Nanobody variants against a bacterial addiction module antidote protein

A phenylalanine flanked by two aspartates, in a loop near the N-terminus, marked the site on the target, a bacterial addiction module antidote protein. Adjoining helices added further aromatic and acidic side chains.

Target sequence: MKHEINDFDPAEYLDNDEMIAGYLSDALETQDPAFIADAIGVVARAKGMKRVAEDAGVSRESLYRALSANGNPEFGTVLKVLASLNIKLIAQPDSVKPHNTAA

Starting nanobody (VHH) sequence: EVQLVESGGGLVQPGRSLTLSCAASGFDVSFHAMGWYRQAPGKQRELVAAILGDDTAYIDSVRGRFTISRDNAKNSIYLQMNSLRPEDTALYYCARVLAFRVARDEYAYWGQGTQVTVSS

The two are predicted to dock like this:
Amino acid sequence: MKHEINDFDPAEYLDNDEMIAGYLSDALETQDPAFIADAIGVVARAKGMKRVAEDAGVSRESLYRALSANGNPEFGTVLKVLASLNIKLIAQPDSVKPHNTAA
Amino acid sequence: EVQLVESGGGLVQPGRSLTLSCAASGFDVSFHAMGWYRQAPGKQRELVAAILGDDTAYIDSVRGRFTISRDNAKNSIYLQMNSLRPEDTALYYCARVLAFRVARDEYAYWGQGTQVTVSS
């Protein structure tokens, strides 16, 4: 990469399902809706915003706006976008881990 | 769970080199954006170098002098720092960066940091 760090866009390099899942899981851990929406937008760009918007039944412009750091997408839109990305949400208890992963 | 342990800092003379190491546990470094940040006294912490997949990025002041790398087998990242200058003096942190954005409103998991001091 020849860019300054401020121009680094991870969407160009999210090129396998494991990296995509890791990226989205990290965003969800923040529990910050705007941050999560933006992270989903990064993945949508990596997969092709036009295709994702078509699958979700919204315009590209609307999707760009909804999946930005200032966006507030409807949950139904989020689910349609995640479905287009082959991502399913699974509920997991937010329980404290009993030990440190020291090894 | 997520742990990042930096090492390799020290006191060196200008023009010399240091290699910082970061051992990660609780996750696989190959599937996450990783970076090195630094914080000088009285300054805001700044992201200096980042690696995601096979691509790297640097701030202008270190390009050509610093190299970030990743060893997936050791689950570690490194920062090779050459031609060190007094203005590189800072506490250097290894980080797992949760969203890499131009806006710099990033969440990260941080290590404890390793001090690099460049002076005569």

Residues were numbered sequentially along each chain, without an antibody numbering scheme. All structures and outcomes came from computational prediction, and none was measured in an experiment. In the starting model, the binder's CDR2 lay against target I5, F8 and Y13, CDR1 met target E18, G22 and D26, and CDR3 reached from target F8 to D26, E29, F35 and D38. Each mutation was made in the binder, on the best design up to that point, called the working design.

V102T was predicted to be tolerated, ranking about level with the start. This CDR3 valine had no steady contact, whereas threonine rested against target F35, and binder R101 reached target V42. The added contacts brought no clear benefit, and the mutation was not kept.

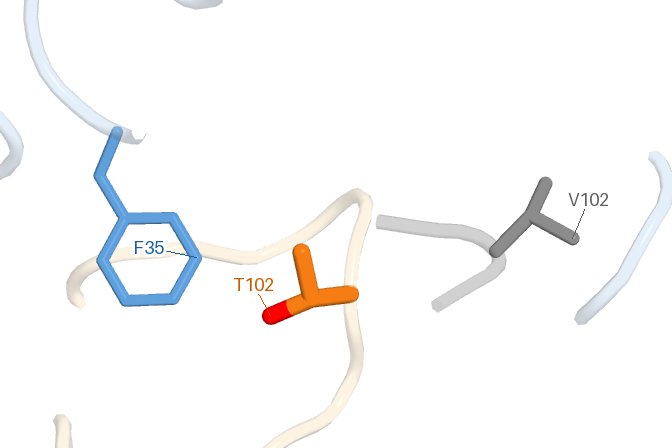
V102T near target F35, with the old binder laid onto the new pose; in close-ups the old side chain is gray, the new one orange and target residues blue. Throughout, dashed lines are the polar contacts of just the one model drawn; the text goes by what most predictions agree on, which may be fewer bonds.

D105P gave a far better predicted binder, which became the working design. Neither residue at this CDR3 position touched the target steadily, but the pose shifted. Binder A50 met target F8 and binder D55 hydrogen-bonded to target Y13, although it also neared the like-charged target E12. Binder D60 drew away from target E4, and binder A57 and Y58 lost contacts with target I5. Proline restricts the backbone and may have favored a better-fitting loop shape.

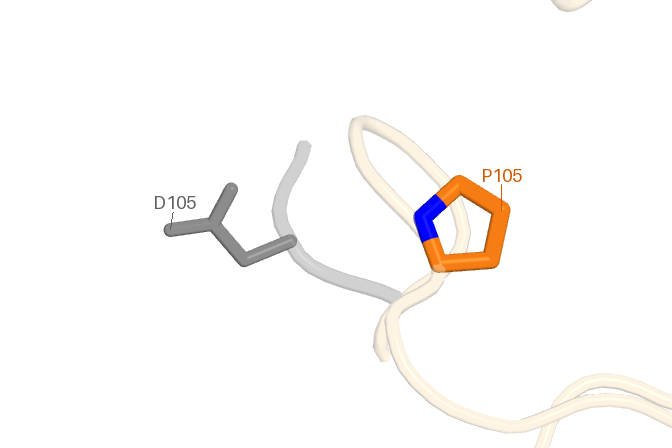
D105P, with the old binder laid onto the new pose and no target residue close enough to draw.

A50H was computed to be strongly unfavorable and was discarded. The CDR2 alanine had sat against target F8, and with histidine the complex could not be modelled reliably. The space beside F8 was probably too small for an imidazole ring.

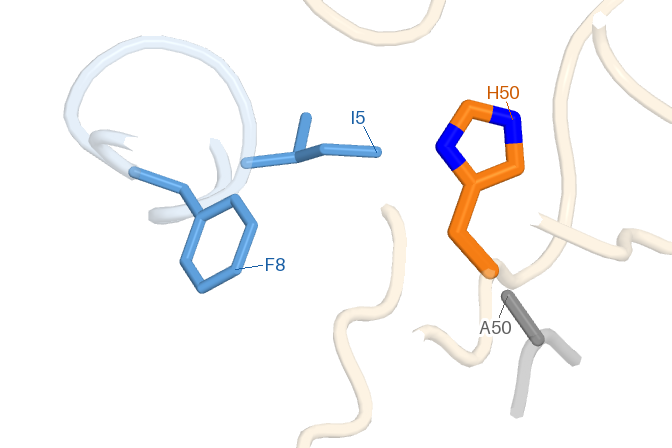
A50H with target I5 and F8.

A108Q came out far behind in the prediction and was dropped. This CDR3 alanine had no steady target contact, and the glutamine variant lacked a dependable pose, so the contacts did not explain the loss.

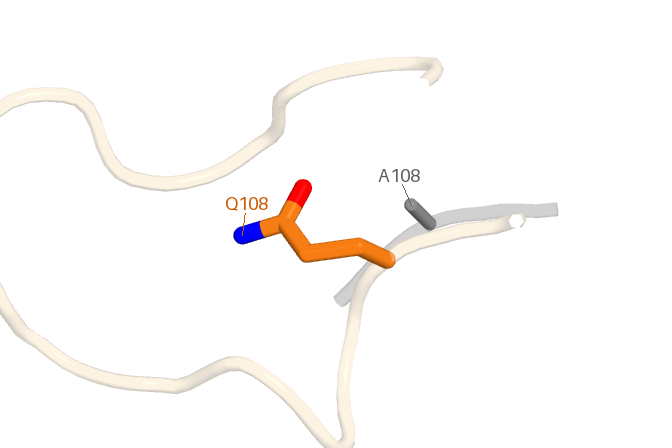
A108Q, with no target residue close enough to draw.

R96T/R104W was predicted to be severely damaging, and both CDR3 arginines were retained. Binder R96 had formed salt bridges with target D26 and E29, while R104 only grazed target E4 and D7. The variant could not be placed with confidence. Losing the salt bridges was a plausible cause, but the bulky tryptophan might also have contributed.

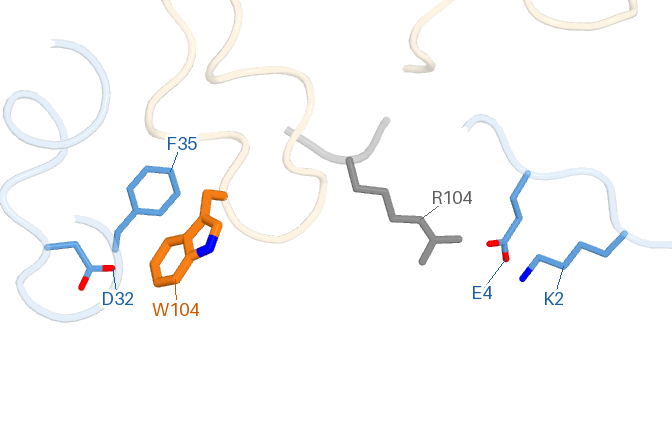
R104W with target K2, E4, D32 and F35, with the variant laid onto the earlier design's pose.

H32Y/L52V was about neutral in the calculation and was not carried forward. In CDR1, H32 had touched target G22 and hydrogen-bonded to D26, whereas tyrosine simply leaned on D26. In CDR2, the shorter valine kept leucine's contacts with target F8 and Y13 but missed M19. New contacts of binder L98 and E106 with target F35 may have offset these losses and those of other hydrogen bonds to target D26 and E29.

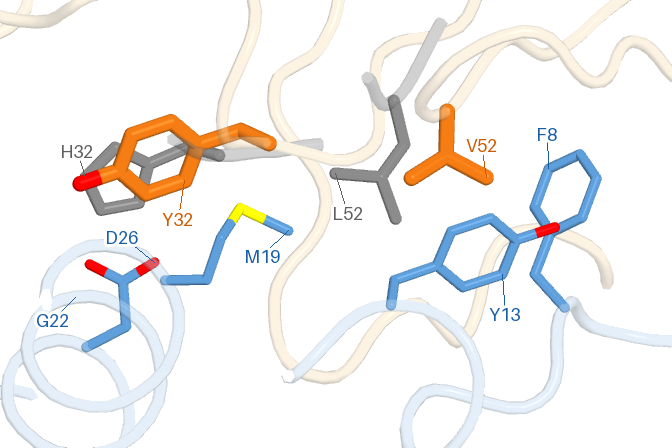
H32Y/L52V with target F8, Y13, M19, G22 and D26.

A99G/R101N was favored by the calculation and became the working design. Glycine gave up alanine's contacts with target Y23 and F35 but kept the backbone hydrogen bond to D26. Arginine had touched target F35 and formed a salt bridge with D38, while asparagine lay against target D7. Between them, binder F100 gained a backbone-to-backbone hydrogen bond with target F8, and nearby L98 gained contacts with target E29 and T30. The pair may have let CDR3 settle along the target's N-terminal loop, though neither mutation was tested alone.

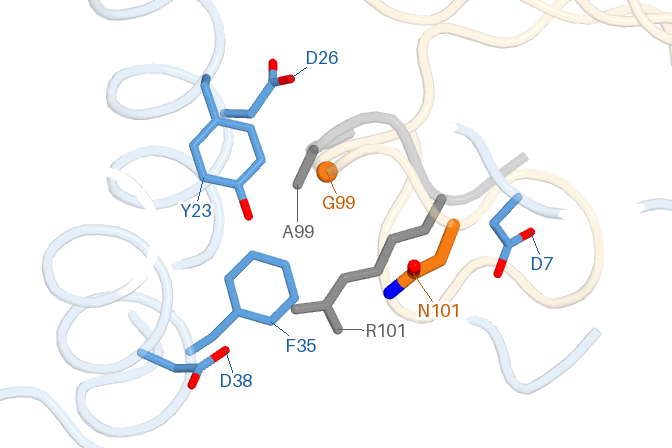
A99G/R101N with target D7, Y23, D26, F35 and D38.

A33L/F100Y yielded a much poorer predicted binder and was set aside. Leucine pressed on target F8, which alanine had only brushed. Binder F100 had nestled among target F8, P10, Y13 and Y23. Tyrosine kept P10 and Y23, reached V42 and hydrogen-bonded to D38, but lost Y13 and F8, including the backbone bond. Binder A50 also left F8. Either crowding by leucine or the new hydroxyl could have disturbed this aromatic cluster.

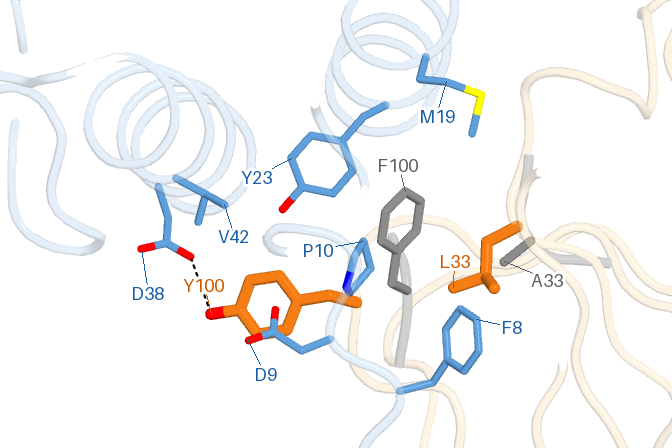
A33L/F100Y with target F8, D9, P10, M19, Y23, D38 and V42.

F31G was computed to be unfavorable, so phenylalanine stayed. Its ring had covered target E18 and M19, whereas glycine made no lasting contact, and binder L98 also lost target E29. The ring probably supplied useful nonpolar surface against this helix.

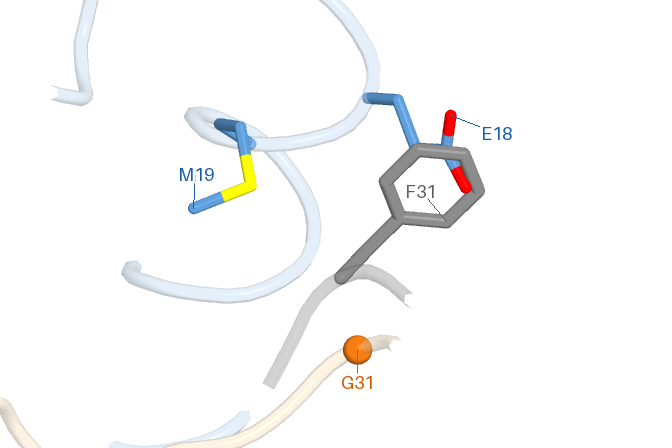
F31G with target E18 and M19.

R96K left the prediction essentially unchanged and was not adopted. Lysine preserved the salt bridge with target D26, suggesting that positive charge mattered more than arginine's shape. Elsewhere, binder H32 and A57 gained packing against target D26 and F8, respectively, while binder L98 lost target E29 and G99 lost its hydrogen bond to target D26.

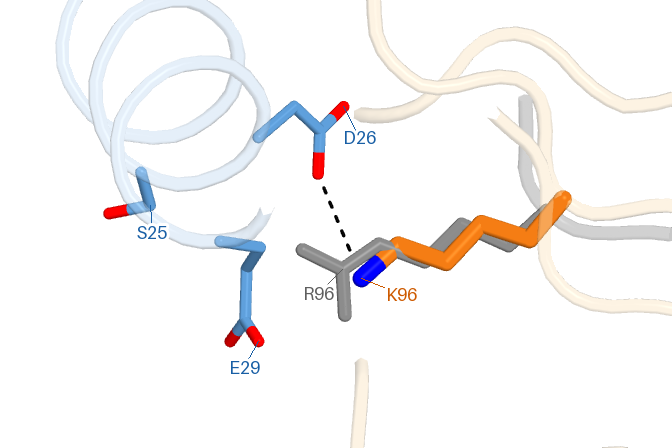
R96K with target S25, D26 and E29.

L52D/A108Y was heavily disfavored by the calculation and was discarded. Binder L52 had contacted target F8, Y13 and M19, and the A108 backbone by now paired with that of target H99. No reliable pose emerged for the variant. Burying a carboxylate in a hydrophobic patch is generally costly, but a larger residue at 108 had already fared badly alone, so either mutation could have been responsible.

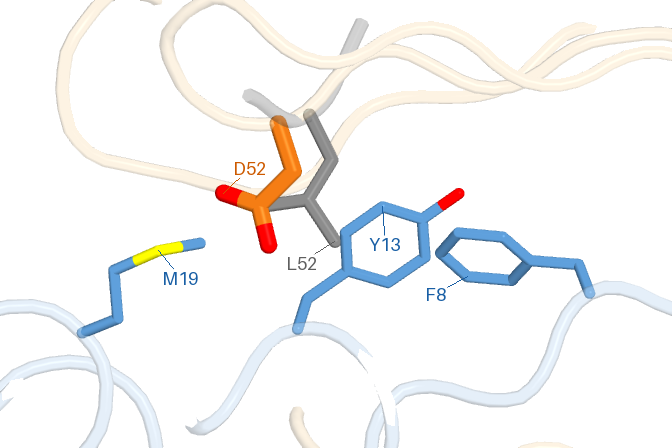
L52D with target F8, Y13 and M19.

I51M/A57K came out ahead in the prediction and became the working design. Binder residue 51 only skimmed target F8 before and after. Alanine at 57 had touched target I5, whereas lysine stretched along I5, N6, D7 and F8 and hydrogen-bonded to the N6 backbone. A long, positive side chain seemed well suited to this acidic loop, although its effect was not separated from that of I51M.

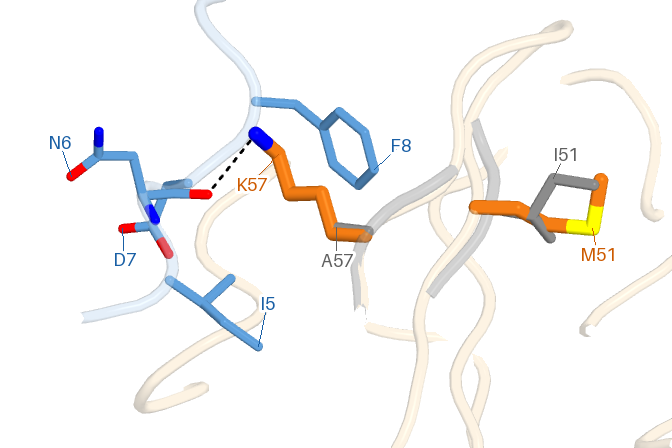
I51M/A57K with target I5, N6, D7 and F8.

H32Y/E106D was predicted to be damaging and was not kept. Tyrosine lost histidine's hydrogen bond to target D26 and hardly met either D26 or G22. Aspartate at 106 retained glutamate's contact with target F35 and backbone bonds to target T101, and no longer sat near the like-charged D32. Elsewhere, binder R96 lost its salt bridge to target E29, and CDR2 lost some packing on target Y13 and M19. Because H32Y had been tolerated in another combination, it could not be assigned the loss alone.

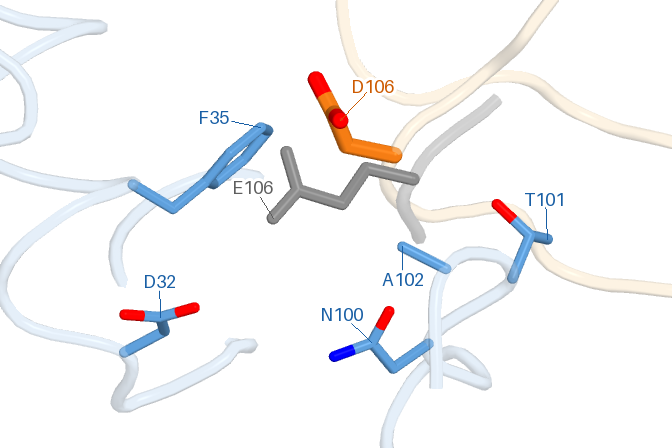
E106D with target D32, F35, N100, T101 and A102.

H32L/R96H gave a poorer predicted binder and was dropped. Leucine still touched target G22 but could not replace the hydrogen bond to D26. Histidine at 96, usually uncharged, offered a hydrogen bond to target D26 in place of salt bridges to D26 and E29. Weaker pairing with this acidic patch was a likely cause, and binder K57 also lost its bond to target N6.

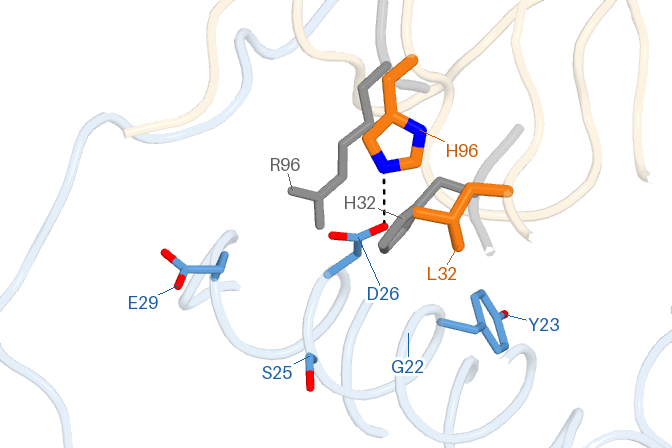
H32L/R96H with target G22, Y23, S25, D26 and E29.

D55R/P105E came out behind in the prediction, leaving the working design unchanged. Arginine turned the like-charge approach to target E12 into a salt bridge and stayed against Y13, though without aspartate's hydrogen bond. Glutamate lost proline's backbone hydrogen bond to target T101 and only grazed target H3. Removing the proline may have outweighed the new salt bridge, consistent with the earlier effect of D105P.

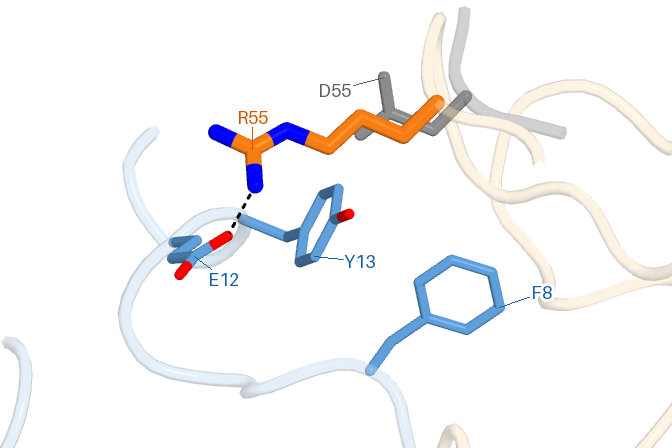
D55R with target F8, E12 and Y13.

L52M was disfavored by the calculation, and leucine was retained. Both side chains contacted target F8, Y13 and M19, so the contacts did not account for the difference. The more flexible methionine may have fitted less snugly.

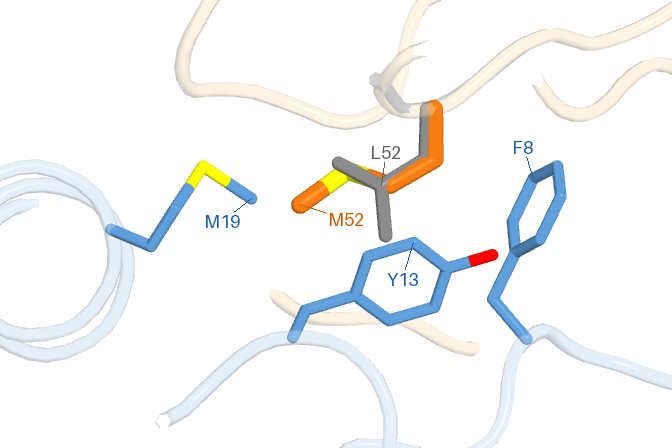
L52M with target F8, Y13 and M19.

The best design overall carried I51M/A57K/A99G/R101N/D105P. It was a far better predicted binder than the start, and its interface was modelled with confidence.

Final sequence: EVQLVESGGGLVQPGRSLTLSCAASGFDVSFHAMGWYRQAPGKQRELVAAMLGDDTKYIDSVRGRFTISRDNAKNSIYLQMNSLRPEDTALYYCARVLGFNVARPEYAYWGQGTQVTVSS

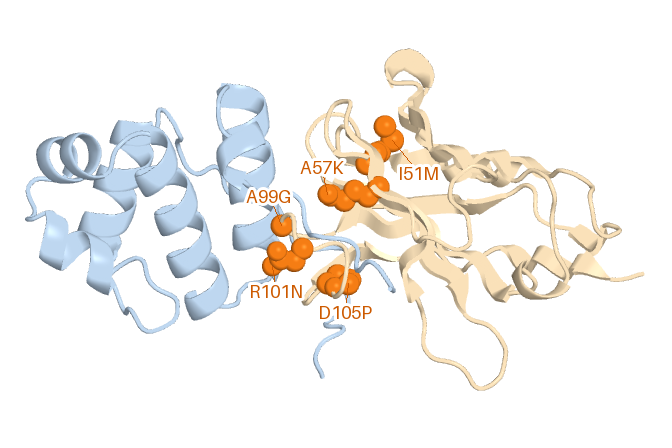
The whole final complex, with the target pale blue, the binder pale orange and side chains that differ from the start as orange spheres.

Taken together, the predictions favored a binder that enclosed target F8 and the neighboring Y13 and M19 with nonpolar side chains: a small alanine at 50, leucine at 52, and phenylalanines at 31 and 100. Opposite target D26 and E29, they favored a positive residue at binder position 96, either arginine or lysine, with a hydrogen-bonding histidine at 32 as the safest choice. Along the target's N-terminal loop, they favored binder K57, introduced with M51, and the G99/N101 pair. Proline at 105 gave the only large gain, and in the final model binder residues 105 to 110 ran along the target's C-terminal tail, partly through backbone hydrogen bonds.

The predictions disfavored histidine at binder position 50, glutamine at 108, glycine at 31 and methionine at 52. On the less certain evidence of paired mutations, they also argued against aspartate at 52, added bulk at 33 or 108, tyrosine at 100, and loss of the charge at 96 or the proline at 105.